The target is a nucleotide-binding protein of the UspA (universal stress protein A) family from Halobacteria. The site is a patch of β-strands bordered by acidic loops and a helix end.

Target sequence: MSPRSTQPRSSFEDSPVDDPDRVPTVETVLVPVDGSDESTRAVEYAIAIADRYDAGLEALYVLGEEVVRAIEQERIEGDAVAENNRAYLQTIEEMATDRDVPVSTMIAYGFSTQRKTQHPGSVVLDVAEENDADFLVIPREPQTDEPDVLEKAAEYTLLYASQPVLSV

Starting design, a helical minibinder of 86 residues: SELIKEFLEFIIEIYEKALSGEITIHKFKIKMQRLLKKGRKKLPPENEEEKKYLKEAYEAVKKSLDSPESYKKVKEEIKKILKELQ

The binder's second helix initially lies across target residues P102, V103 and S104, with basic side chains reaching toward target D54, D100 and D132. Its first two helices also meet the target's N-terminal segment around F12. All structures here are computer-generated, and effects on binding are predicted from those interfaces rather than measured. Each candidate is built on, and compared with, the best design so far, called the parent.

## Candidate 1

Q: What does Q33V, in the binder's second helix, do?

A: It ranks far lower than the parent. Q33 rests against target P102 and hydrogen-bonds to the backbone of target V103. Valine's side chain cannot make that bond, a plausible cause, though the candidate has no reliably predicted pose to inspect.

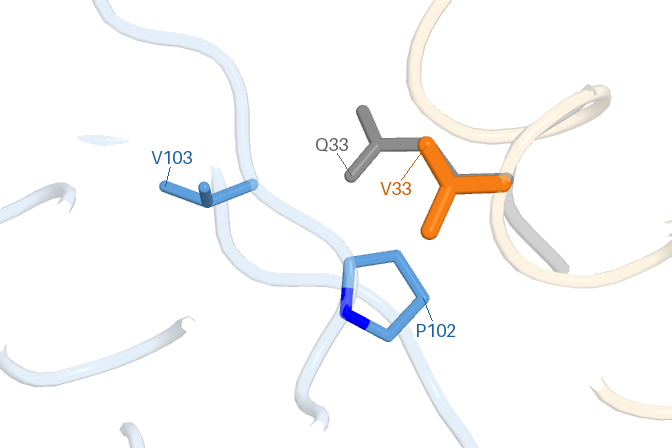
Q33V is overlaid on the parent's pose near target P102 and V103, with the old side chain gray, the new one orange and target residues blue. In every panel, a dashed line is a polar contact in that particular model; a bond that most other predictions lack is treated as absent in the text.

## Candidate 2

Q: How does K27F/L43M, in the second helix and the following loop, fare?

A: The pair ranks far lower. In the parent, K27 forms a salt bridge with target D132, and L43 touches target F12. The new complex cannot be placed with confidence. Removing a positive charge beside an aspartate may be costly, but neither substitution is tested alone.

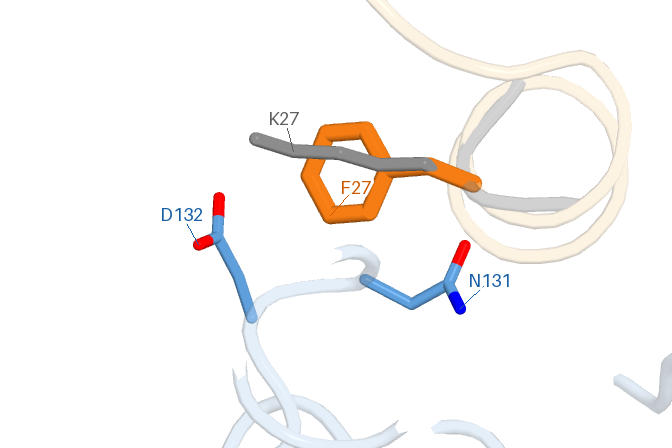
K27F is superimposed on the parent's pose beside target N131 and D132.

## Candidate 3

Q: What about E6Y/K41H, in the first and second helices?

A: This candidate ranks far lower. E6 hydrogen-bonds to target S10 and the S11 backbone, whereas tyrosine lies against target P8 and R9. K41 pairs with target D54, whereas histidine only grazes target D100. Binder K38 also loses its salt bridge to target D14. Together, the lost polar contacts probably outweigh the new packing.

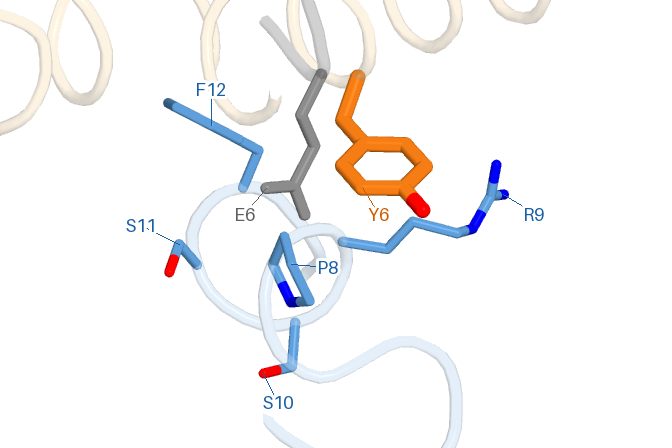
E6Y is shown with target residues P8 through F12.

## Candidate 4

Q: What follows from K38H, in the second helix?

A: It ranks higher and becomes the parent. Lysine touches target F12 and pairs with target D14, while histidine hydrogen-bonds to target D54 instead. Binder R34 loses its contact with target P102. The shorter histidine, whose ring can donate a hydrogen bond to a carboxylate, seems well placed to engage this acidic loop.

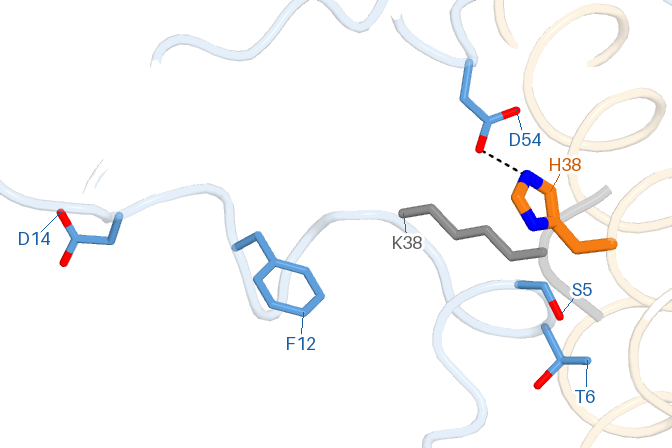
K38H appears with target S5, T6, F12, D14 and D54.

## Candidate 5

Q: Where does F10K/H26S, in the first and second helices, rank?

A: Higher, and both substitutions are carried forward. In the parent, F10 leans on target P8, but lysine finds no lasting partner. H26 hydrogen-bonds to target S104 and touches target M106. Serine gives up the latter contact, keeps the bond and adds one to target E58. A small hydroxyl linking neighbouring strands could explain the gain, although F10K may also contribute.

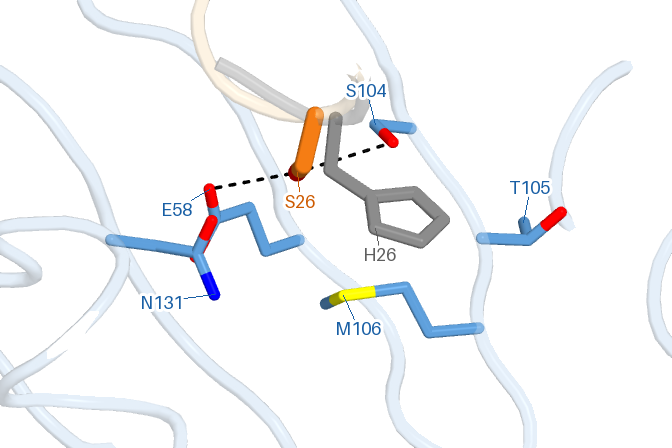
H26S is shown among target E58, S104, T105, M106 and N131.

## Candidate 6

Q: What happens with Q33M?

A: The design ranks far lower. Methionine still lies against target P102 but has no amide to bond to the backbone of target V103. Nearby, binder R34 loses its salt bridge to target D54, and binder I30 its contact with target E58. New packing by binder R34 and H38 apparently does not compensate.

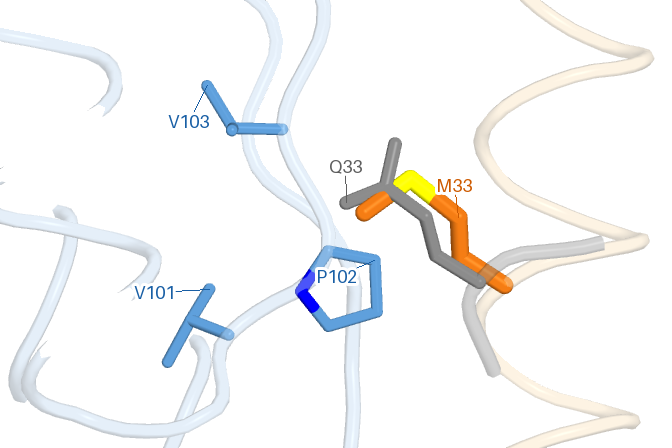
Q33M is drawn beside target V101, P102 and V103.

## Candidate 7

Q: How does K51R, in the third helix, compare?

A: It ranks about the same, so the parent stays. Neither side chain is in steady contact with the target, and both are positive, which fits the unchanged result.

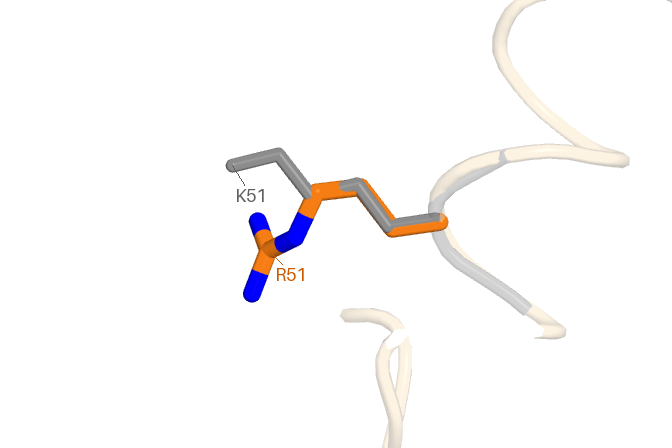
K51R is shown with the parent overlaid on the new pose and no target residue close enough to draw.

## Candidate 8

Q: What is the effect of S26A/Q33M?

A: Together they rank far lower. Alanine touches target M106 but lacks the hydroxyl that bonds to target E58 and S104, and methionine again forfeits the bond to target V103. Binder R34 switches its salt bridge from target D54 to target E27. Since Q33M alone ranks far lower too, the cost of S26A is unclear.

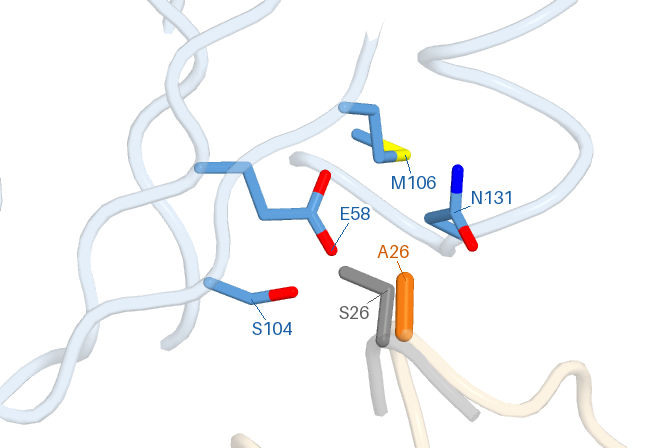
S26A appears with target E58, S104, M106 and N131.

## Candidate 9

Q: And Q33M/H38K, both in the second helix?

A: This pair ranks lower. The hydrogen bonds to target V103 and D54 disappear, with lysine merely brushing the aspartate, and binder R34 again trades target D54 for target E27. The contacts do not explain why the drop is smaller than with Q33M alone.

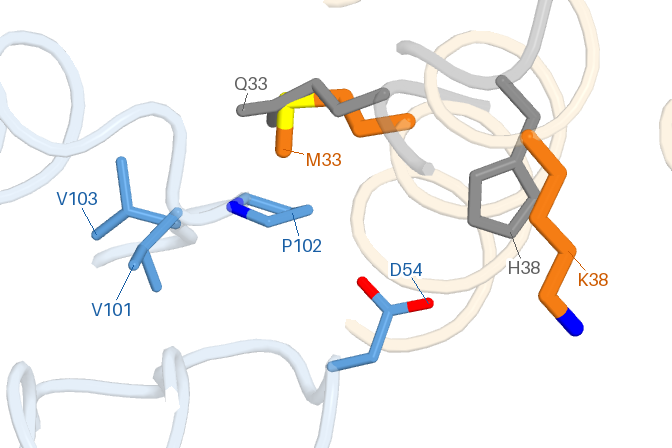
Q33M and H38K are shown with target D54, V101, P102 and V103.

## Candidate 10

Q: How does H38K/K75L, in the second and fourth helices, do?

A: It ranks lower than the parent. Binder position 75 has no stable target contact before or after. Lysine at 38 does not keep histidine's bond to target D54, and binder R34 loses its salt bridge to the same residue. That makes H38K the likelier cause, though it is not isolated here.

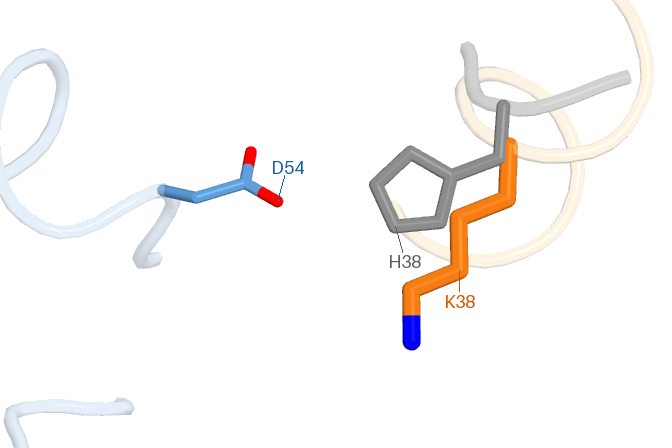
H38K is drawn next to target D54.

## Candidate 11

Q: What does T24K, in the loop before the second helix, bring?

A: A far lower rank. Threonine sits against target E130 and hydrogen-bonds to target N131. Lysine replaces these contacts with a salt bridge to target E130, and binder S26 loses its bond to target E58. Even beside an acidic residue, a compact polar fit seems to matter more than added positive charge.

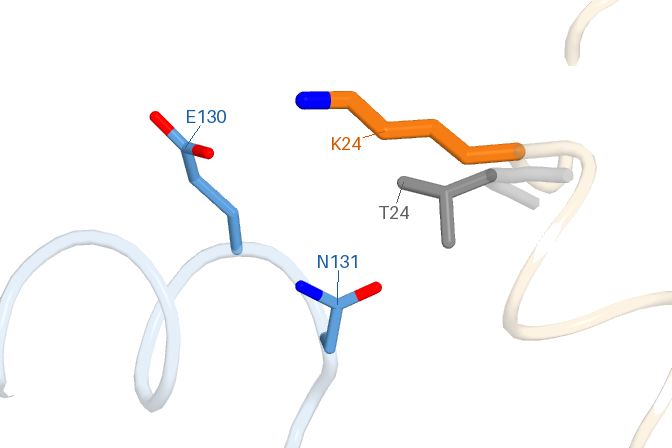
T24K is shown beside target E130 and N131.

## Candidate 12

Q: Where does L3E/P44Q, in the first helix and the loop after the second, land?

A: It ranks roughly level with the parent, which is kept. Neither position engages the target consistently, before or after, which may be why such different side chains are tolerated.

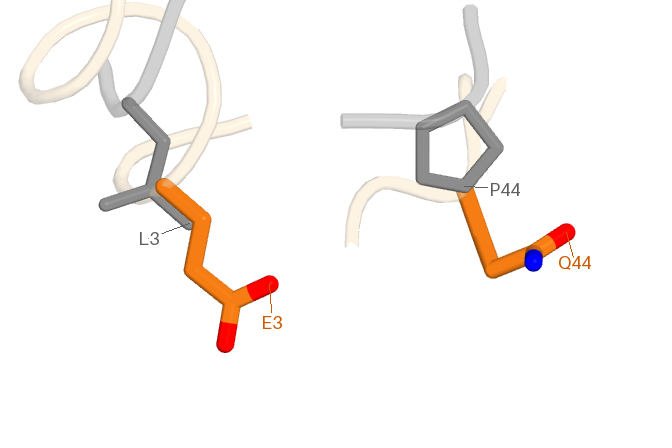
L3E and P44Q are shown with no target residue near enough to draw.

## Candidate 13

Q: What comes of K10F/K42L, in the first and second helices?

A: The candidate ranks far lower. Neither lysine has a persistent target contact in the parent, and the new pose is too uncertain to read, so the contacts offer no explanation. Trading charges for hydrophobic side chains might alter how the binder folds or docks.

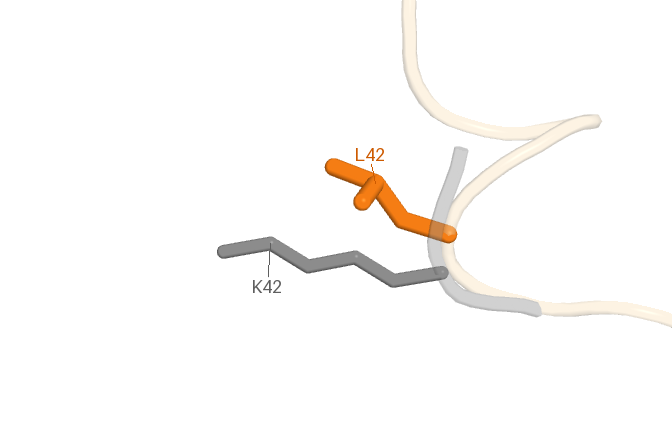
K42L is overlaid on the parent's pose, with no target residue within drawing range.

## Candidate 14

Q: How does Q33N fare?

A: It ranks far lower, and no dependable pose emerges. Asparagine keeps glutamine's amide but is one carbon shorter. Taken with valine and methionine, this suggests that reaching past target P102 to bond with the V103 backbone takes both glutamine's length and its polar tip.

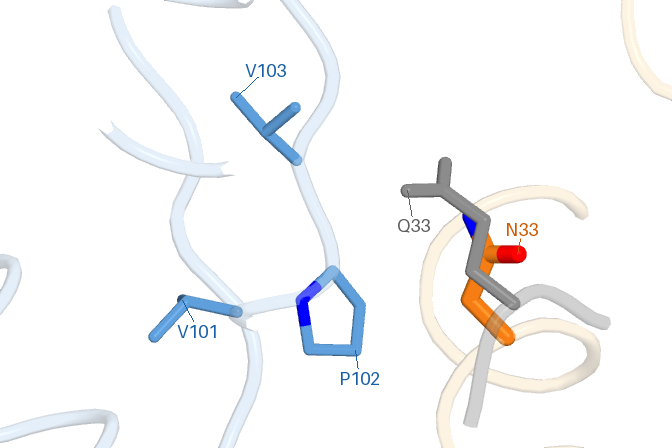
Q33N is superimposed on the parent's pose near target V101, P102 and V103.

## Candidate 15

Q: What is the result of L3E/H38K?

A: The combination ranks lower. Binder position 3 stays disengaged, while target D54 loses both its hydrogen bond from binder H38 and its salt bridge with binder R34. L3E is tolerated in candidate 12, and K38H helps on its own in candidate 4, so losing histidine is the probable cause.

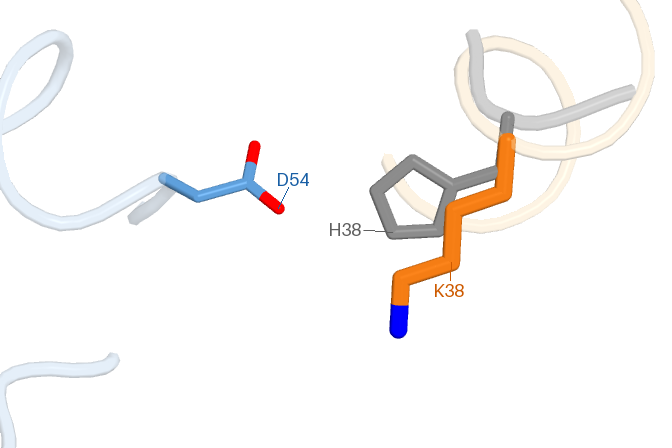
H38K appears beside target D54.

## Candidate 16

Q: What does K37S, in the second helix, do?

A: It ranks far lower. K37 forms a salt bridge with target D54, lies against target D100 and hydrogen-bonds to that residue's backbone. Serine, short and uncharged, keeps none of this. The links from binder H38 to target D54 and from binder R40 to target D100 also vanish, suggesting that lysine holds this stretch of helix against both acidic loops.

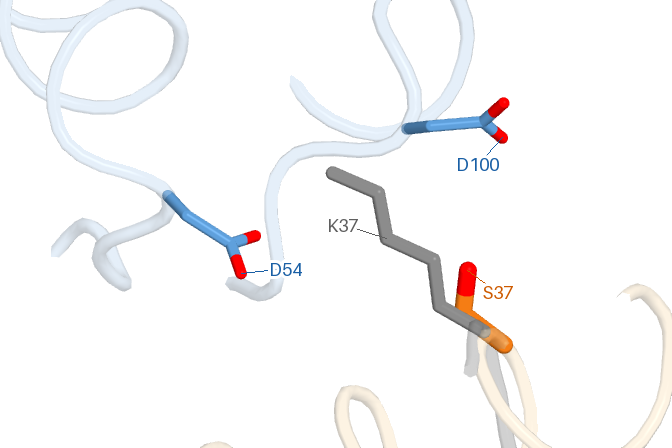
K37S is shown with target D54 and D100.

## The resulting design

The best design is candidate 5, which carries F10K/H26S/K38H and ranks far higher than the start, with a confidently predicted interface.

Final sequence: SELIKEFLEKIIEIYEKALSGEITISKFKIKMQRLLKHGRKKLPPENEEEKKYLKEAYEAVKKSLDSPESYKKVKEEIKKILKELQ

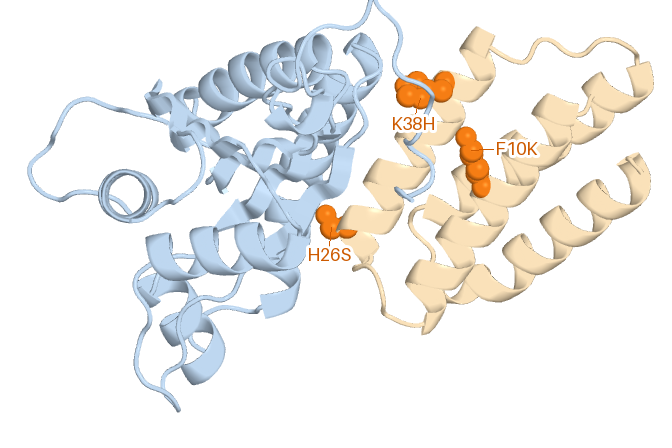
The whole final complex is shown with the target pale blue, the binder pale orange and the side chains that differ from the start as orange spheres.

## What this target wants

The predictions favor an interface carried by the binder's second helix and the loop before it, with no steady contact to the target's N-terminal segment. At the centre, binder I30 provides hydrophobic packing on target G56, E58 and P102 to S104, though it is never varied. Around it, the favored side chains are hydrogen-bonding ones of a particular reach: threonine at 24 for target N131, glutamine at 33 for the target V103 backbone and histidine at 38 for target D54. Serine at 26 appears to suit target E58 and S104, although it is only tested alongside other substitutions.

The acidic rim is predicted to suit long, positive side chains. The evidence is clearest for binder K37, between target D54 and D100, while binder K27, R34 and R40 pair with target D132, D54 and D100 respectively.

The predictions argue against shortening binder Q33 or removing its amide, trimming K37, placing lysine at 24 or 38, and making the hydrophobic pairs K27F/L43M or K10F/K42L. None of the candidates confined to positions outside the interface ranks higher.